# Side-chain replacements in a minibinder against a Magnolia fructosidase inhibitor-like protein

The target was the cell wall / vacuolar inhibitor of fructosidase 2-like protein from Magnolia sinica, possibly represented here by a single domain. Its binding site was a mostly helical surface with adjoining loops. The binder was a 63-residue, three-helix minibinder. All structures were computed, as was every verdict on whether binding rose, fell or held steady; nothing was measured.

Target sequence: MRILPISLLVVLLYISQSSASLPIEKDANLIRETCNHTSYHHLCVYSLQSDPRSYTANVSGLAMISIELARANATDTLLYISMLLKKSAGELMNRSLDTCYNEYELAIDRFNEGIEEYHSKEYSDIGQLVVDAAGMAETCEEEFKFYNLKSPLTQRNRLLRQLSNIAADIVWILR

Starting binder sequence: MEFDEDDEEVREIQESLMDENGISEEEFKERLAEFKAEMGDDDDDSEEEVLGAFALFLQRKRR

The predicted pose of the binder on its target:
């Protein structure tokens, strides 16, 4: 007869304690209500629920979290582009990936600026900064179409546009 | 039958997602159907929105 290892028991107890805090269903209503103001209701809810801070945030906090989630997504794609650039993929493909790298750097800068303005309580420009980031993903995708290349980034560019638009929609509730 | 540009865009997103995750179209359809059932899919949702949420779901599984 095997005794369950202590480390597994500690993990199981930890998971059980976390589950015991699930009366957060009441706070989930604000996430759903806020996301109903966005163009992407279910994506918005799914995205925000991935961050535990969303369950105790007000609408202002949800706006900031949504910007951070978009930035994290853009950062992951920037790393993915770096990986693709290490491959030998041909001159036009590498040039297009370089353009996308620059566009994603600019998008991350826009998100960083939006977060700084949020902390400074300067909300008037944040929506536009986030919309600019969505445009940079579009510019990246258009680069491949311009050269008649199959984009390796189509899903990622579309997702960043969606997450950026979600964040802008939530920020605009605050106006 | 007329060509719908929205269907073409959705197909491009789907192919991109399948390629990145190394999954066949058959496996993609099975996993997407399971994800939709769990999410409680609404008929009002666009296919693009559902694919975006599914992309996040797949990304979490890789972590």
């Amino acid at each position: 007869m095997r005794i369950l290892p202590i480390s597994l028991l500690v993990v199981l107890l930890y998971i059980s304690q976390s589950s015991a805090s699930l009366p957060i269903e009441k706070d989930a209503n604000l996430i759903r209500e806020t996301c109903n103001h966005t163009s992407y209701h279910h994506l918005c809810v799914y995205s925000l629920q991935s961050d535990p801070r969303s369950y105790t945030a007000n609408v202002s906090g949800l706006a900031m979290i949504s910007i951070e989630l978009a930035r994290a997504n853009a950062t992951d794609t920037l790393l993915y582009i770096s990986m693709l650039l290490k491959k030998s993929a041909g001159e036009l493909m590498n040039r297009s990936l370089d353009t996308c790298y620059n566009e994603y750097e600019l998008a991350i800068d826009r998100f960083n600026e939006g977060i700084e303005e949020y902390h400074s309580k300067e909300y008037s420009d944040i929506g536009q900064l986030v919309v600019d980031a969505a445009g940079m993903a579009e510019t990246c995708e258009e680069e491949f179409k311009f050269y008649n290349l199959k984009s390796p980034l189509t899903q990622r560019n579309r997702l960043l546009r969606q997450l950026s638009n979600i964040a802008a929609d939530i920020v605009w509730i605050l106006r | 039958m007329e060509f719908d540009e929205d269907d073409e865009e959705v197909r491009e997103i789907q192919e991109s997602l399948m390629d990145e995750n190394g999954i066949s179209e058959e496996e993609f359809k099975e996993r997407l159907a399971e994800f939709k059932a769990e999410m409680g899919d609404d008929d009002d949702d666009s296919e693009e929105e559902v694919l975006g949420a599914f992309a996040l779901f797949l990304q979490r599984k890789r972590r």

One side of the target site comprised Y40, H42, L43, Y46, S47 and S50. Another ran from K150 to Q162 and included the basic residues R156 and R158, while L69, A72, N73, D76 and Y80 formed a further helical patch. Every replacement was made in the binder, and each mutant was compared with the parent sequence, meaning the best design up to that point.

## 1. Q59->W

Replacing Q59 in helix 3 with tryptophan gave stronger predicted binding. The glutamine had only grazed target N73, D76 and R156, whereas the tryptophan lay against L69, A72, N73 and D76 and hydrogen-bonded to D76. An indole offers both a broad nonpolar face and an NH donor, which probably suited this mixed patch. The mutant became the parent sequence.

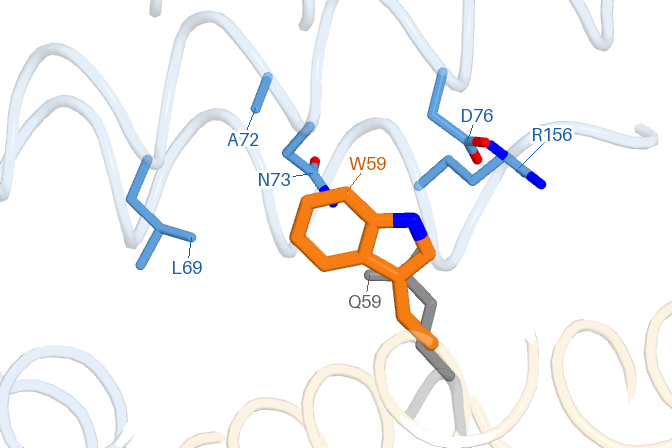
Q59->W beside target L69, A72, N73, D76 and R156, with the old side chain gray, the new one orange and target residues blue. The close-ups each come from a single predicted structure, whose polar contacts are dashed; only those that persist from model to model count as bonds in the text.

## 2. E12->D, E15->Q

With E12->D and E15->Q in helix 1, predicted binding was weaker, and neither was kept. Binder D12 formed a salt bridge with target K150, while Q15 lost the glutamate's marginal contact with it. However, binder D19 gave up its own bridge to K150, and S16 let go of target Q155. These losses may have outweighed the new charge pair.

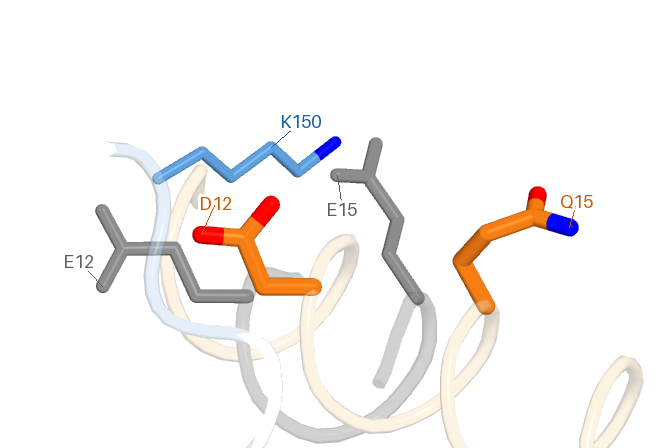
E12->D and E15->Q with target K150.

## 3. E49->G

E49->G in helix 3 left predicted binding about the same and was not retained. The glutamate had rested on target Y40 and L43 and hydrogen-bonded to the backbone of H41, H42 and L43; glycine made only glancing contacts. Binder D45 took over the bonds to H41 and H42, which may explain why the side chain was dispensable.

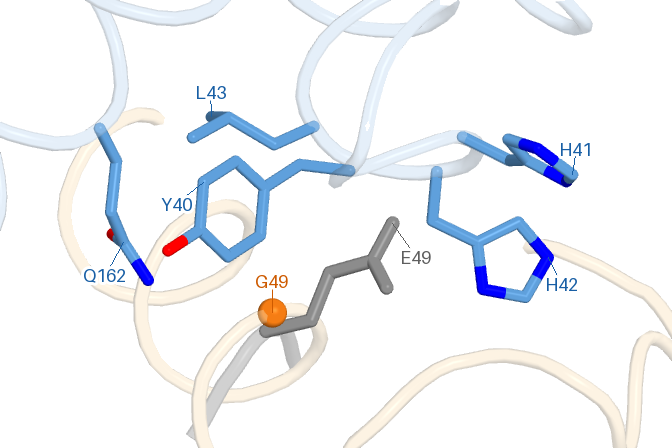
E49->G with target Y40, H41, H42, L43 and Q162.

## 4. W59->A

The W59->A mutant had weaker predicted binding. Alanine kept neither the packing against target L69, A72, N73 and D76 nor the hydrogen bond to D76, consistent with a need for a large side chain to reach this patch. The parent sequence retained W59.

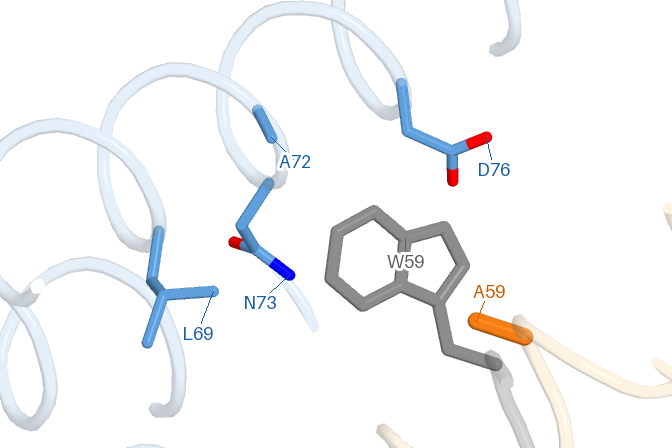
W59->A with target L69, A72, N73 and D76.

## 5. G52->Q, A53->K

Together, G52->Q and A53->K in helix 3 strengthened predicted binding. Both original residues had been too small to do more than brush the target. Binder Q52 hydrogen-bonded to the side chain and backbone of target Q155 and leaned on L159, while K53 lay against L43 and Y46. The longer side chains probably filled unused space, although their contributions were not separated. Both were carried forward.

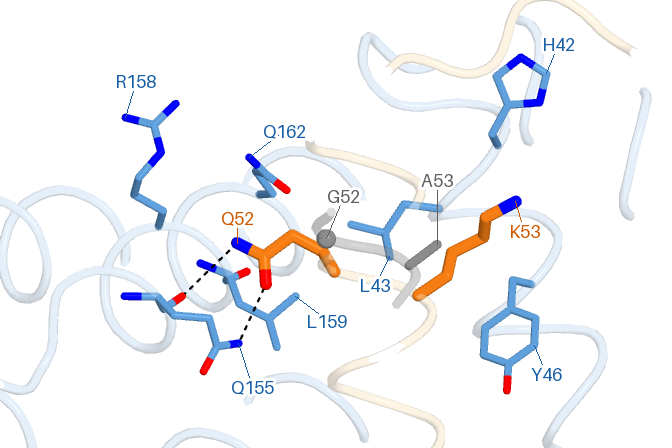
G52->Q and A53->K with target H42, L43, Y46, Q155, R158, L159 and Q162.

## 6. D45->E

Predicted binding was essentially unchanged by D45->E, in the loop before helix 3. Both acids rested against target H42, so the extra methylene apparently added little. The parent sequence stayed as it was.

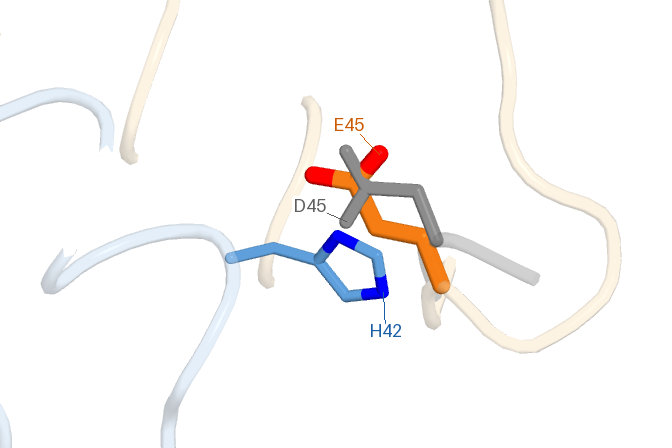
D45->E with target H42.

## 7. E20->Q, E48->D

E20->Q in helix 1 and E48->D in helix 3 weakened predicted binding and were discarded. Binder Q20 still touched target Y80 and hydrogen-bonded to Q155 and R156, but a neutral amide could not preserve the salt bridge to R156. Binder D48 maintained the links to target R158 and Q162. The missing charge was a plausible cause, although binder Q52 and W59 also lost hydrogen bonds.

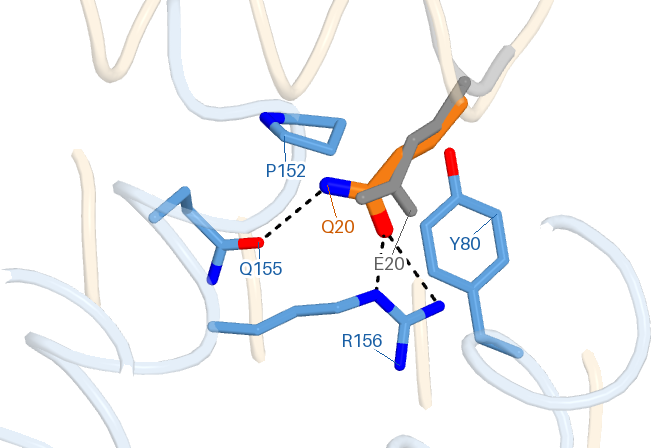
E20->Q with target Y80, P152, Q155 and R156.

## 8. D43->Q, Q52->W, R60->A

Predicted binding was far weaker with D43->Q, Q52->W and R60->A, and none was kept. Binder loop position 43 had no stable target contact in either form. Binder W52 spread across target L43, Q155, R158, L159 and Q162 but lacked the glutamine's hydrogen bonds, and A60 no longer reached target S50. The bulky ring may have disturbed the surrounding fit, but no single replacement could be blamed.

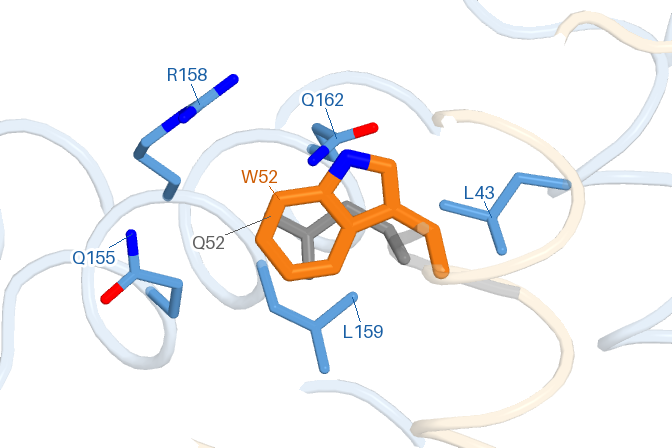
Q52->W with target L43, Q155, R158, L159 and Q162.

## 9. K53->V

K53->V gave weaker predicted binding, so the lysine stayed. Valine touched the same target residues, L43 and Y46, so the local contacts did not explain the result. Binder W59 did lose its hydrogen bond to target D76. Valine is branched near the backbone and is a poorer helix former, so it may have subtly altered the seating of helix 3.

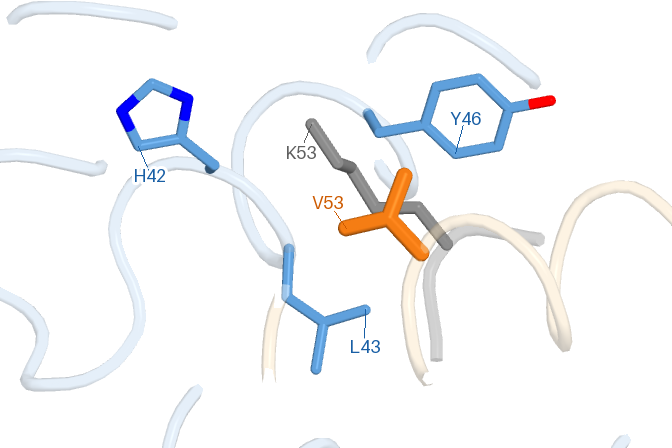
K53->V with target H42, L43 and Y46.

## 10. D19->E

D19->E in helix 1 made no appreciable difference to predicted binding and was not adopted. In this parent sequence, neither acid held a lasting contact with the target.

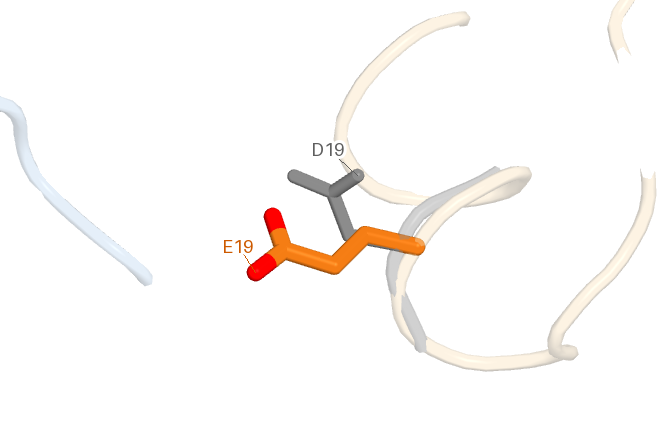
D19->E, with no target residue near enough to be drawn.

## 11. I13->M, Q52->M, R60->K

The mutant combining I13->M, Q52->M and R60->K matched the parent sequence in predicted binding and did not displace it. Binder M13 kept contact with target Q155 but not R158, and K60 only skimmed S50 and L69. Binder M52 traded hydrogen bonds to target Q155 for packing against L43, R158, L159 and Q162, while binder S16 regained its hold on Q155. Gains and losses may have balanced; the glutamine's hydrogen bonds did not appear essential.

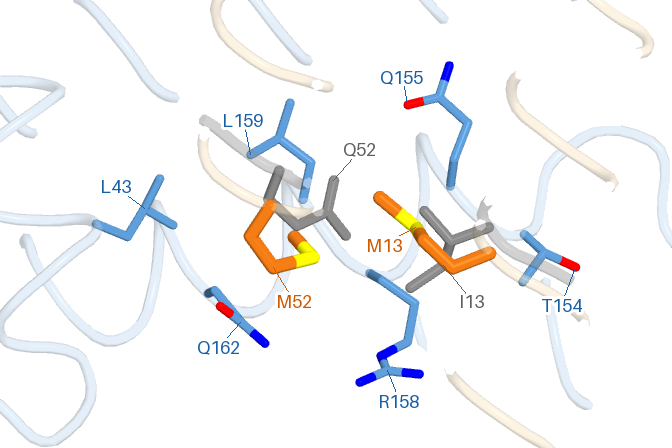
Q52->M and I13->M with target L43, T154, Q155, R158, L159 and Q162.

## 12. E9->Q, I13->Q, E49->S

E9->Q, I13->Q and E49->S left predicted binding at a similar level and were not carried forward. Binder position 9 lost its salt bridge to target R158, Q13 still lay against R158, and S49 retained only a faint touch on H42. Meanwhile, binder E20 moved from target Y80 and R156 to P152 and L153, and D19 replaced E15 as the partner of K150. These polar contacts seemed readily exchangeable.

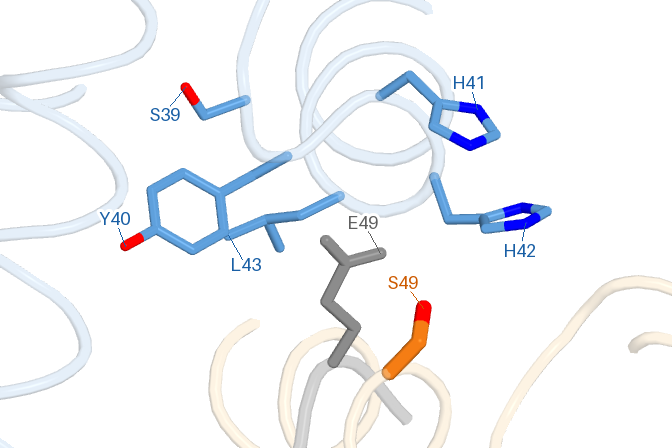
E49->S with target S39, Y40, H41, H42 and L43.

## 13. E20->N, L56->N

With E20->N and L56->N, predicted binding was far weaker, and both were rejected. The mutant could not be placed reliably on the target, so its contacts were unknown. In the parent sequence, E20 had paired with target R156, and L56 in helix 3 had nestled against Y46, S47 and L159. A short, neutral, polar asparagine would be expected to substitute poorly for either the charge or the hydrophobic packing.

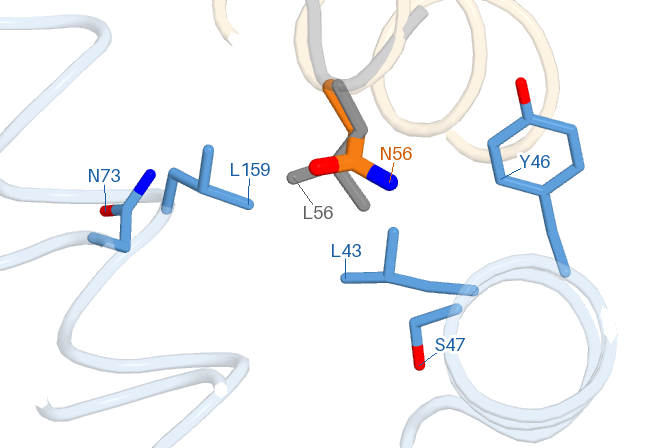
L56->N laid onto the earlier design's pose, with target L43, Y46, S47, N73 and L159.

## 14. E12->L

E12->L had little effect on predicted binding, and the parent sequence was unchanged. Leucine settled against target T154, which the glutamate had scarcely reached. Elsewhere, binder K53 gained target H42 and L56 lost S47. Extra nonpolar contact at position 12 apparently brought no net benefit.

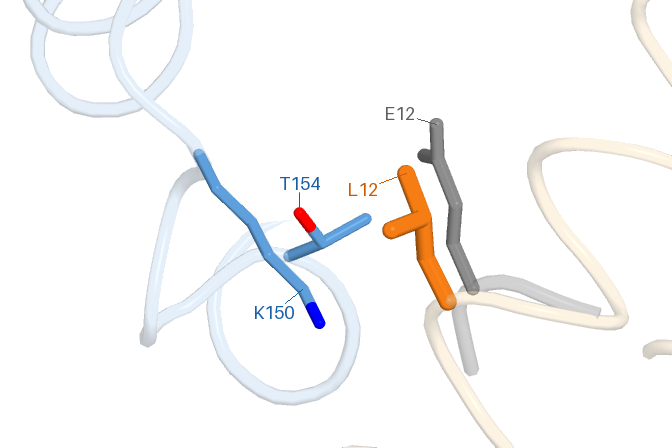
E12->L with target K150 and T154.

## 15. E48->D, E49->D, R62->K

Three charge-preserving replacements in helix 3, E48->D, E49->D and R62->K, kept predicted binding about level and were not retained. Binder D48 still paired with target R158 but lost Q162, and D49 touched only H42. Binder K62 lost the salt bridge to target D76 and remained near the similarly charged R156. New hydrogen bonds from binder S16 and D45 may have compensated.

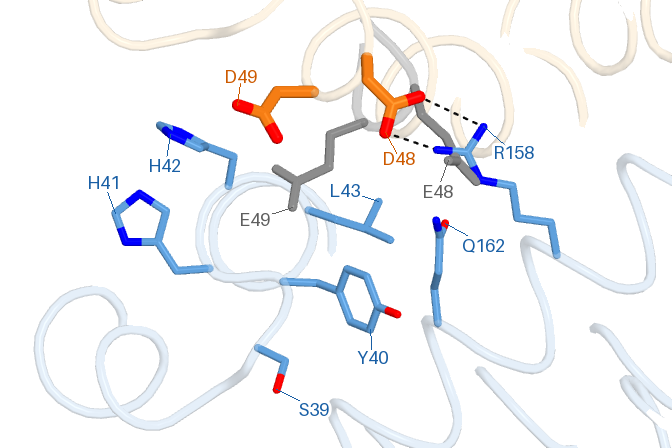
E49->D and E48->D with target S39, Y40, H41, H42, L43, R158 and Q162.

## 16. I13->M, D45->E, R60->L

Predicted binding became stronger with I13->M, D45->E and R60->L, and this mutant became the parent sequence. The replaced positions offered no clear explanation: M13 kept target R158 but left Q155, E45 stayed on H42, and L60 hardly reached S50. Binder E20, however, shifted from target Y80 and R156 to P152, L153 and the backbone of T154, which may have helped. D45->E had been neutral alone and I13->M had appeared in a neutral combination, but R60->L was never isolated.

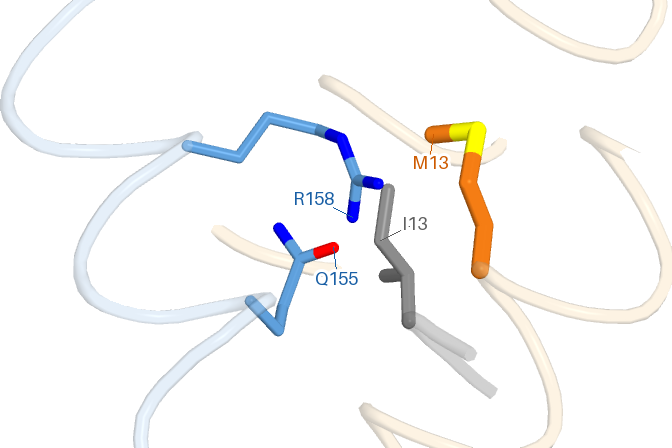
I13->M with target Q155 and R158.

## 17. Q14->L, S16->E

The helix 1 pair Q14->L and S16->E made predicted binding far weaker and was dropped. Position 14 stayed clear of the target. Binder E16, unlike the lightly touching serine, lay along target P152 to Q155 and hydrogen-bonded to the backbone of T154 and Q155. Binder E20 lost its place there and returned to target Y80 and R156. The two glutamates may have competed for one site, although an effect of L14 could not be excluded.

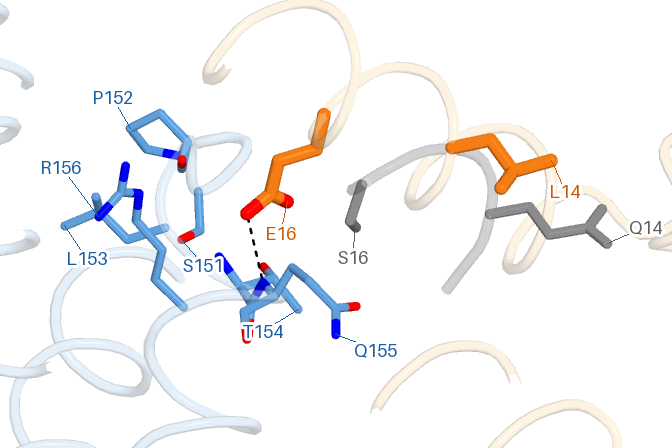
S16->E and Q14->L with target S151, P152, L153, T154, Q155 and R156.

## 18. D19->E, N21->Q, M39->V

Weaker predicted binding followed D19->E, N21->Q and M39->V, so the parent sequence stood. Binder D19 had by now regained its salt bridge to target K150, and E19 lost it. Position 21 made no stable target contact, and V39 in helix 2 touched target Y46 as methionine had. Binder E20 again left target P152, L153 and T154, which, with the lost bridge, may account for the decline.

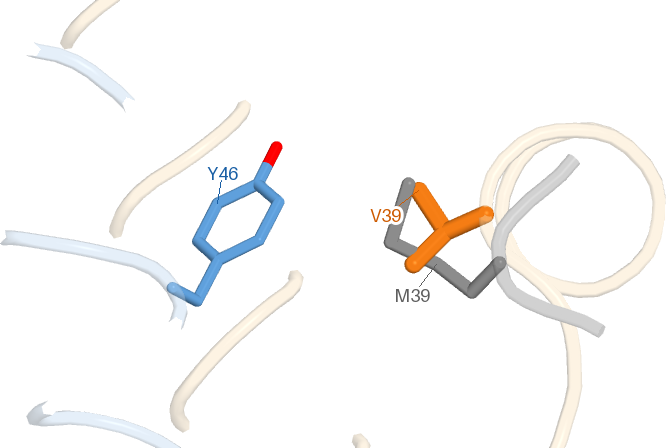
M39->V with target Y46.

## 19. E12->D, E45->Y

E12->D with E45->Y resulted in weaker predicted binding, and neither was adopted. In this parent sequence E12 formed a salt bridge with target R158, which the shorter aspartate did not reproduce. Binder Y45 rested on target H42 as the glutamate had, but binder K53 lost contact with that histidine. Either replacement could have been responsible.

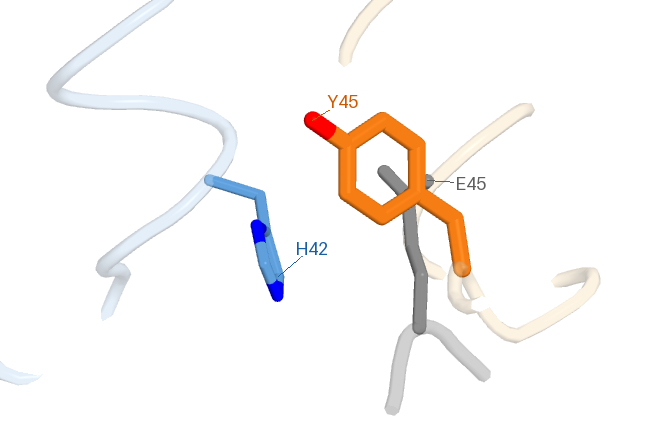
E45->Y with target H42.

## The final design and what the target favors

The best design was mutant 16, which carried I13->M, D45->E, G52->Q, A53->K, Q59->W and R60->L. Its predicted binding was far stronger than that of the starting binder, and its interface was modelled with confidence.

Final binder sequence: MEFDEDDEEVREMQESLMDENGISEEEFKERLAEFKAEMGDDDDESEEEVLQKFALFLWLKRR

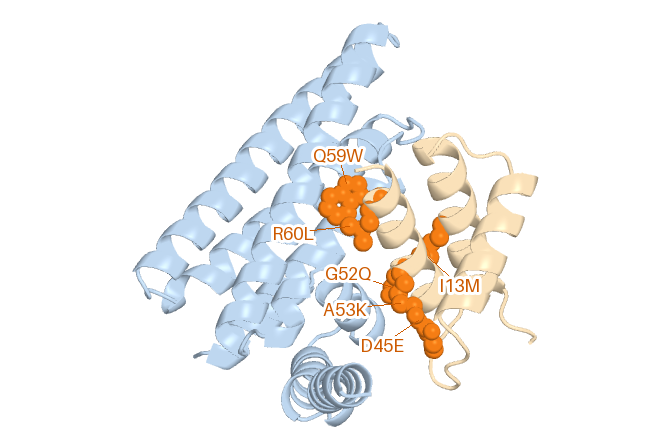
The final complex, with the target pale blue, the binder pale orange and side chains that differ from the start as orange spheres.

The predictions favored an interface carried by helix 3. The clearest preference was for tryptophan at binder position 59, covering target L69, A72, N73 and D76. Long, flexible side chains suited positions 52 and 53, with glutamine near target L43 and Q162, and lysine, preferred to valine, against H42 and Y46. Binder L56, with F35, M39 and F57, supplied hydrophobic packing around target Y46, although none of these was tested alone.

In helix 1, the predictions favored glutamate at position 20, hydrogen-bonded to the backbone of target T154 to R156, with a small neighbor at position 16. Binder E12 and D19 complemented target R158 and K150, but such salt bridges changed partners easily, and binder position 49 tolerated even glycine.

The models argued against alanine at binder position 59 and valine at 53. On the less certain evidence of combined replacements, they also discouraged tryptophan at 52, asparagine at 56, a neutral amide at 20, glutamate at 16 and aspartate at 12.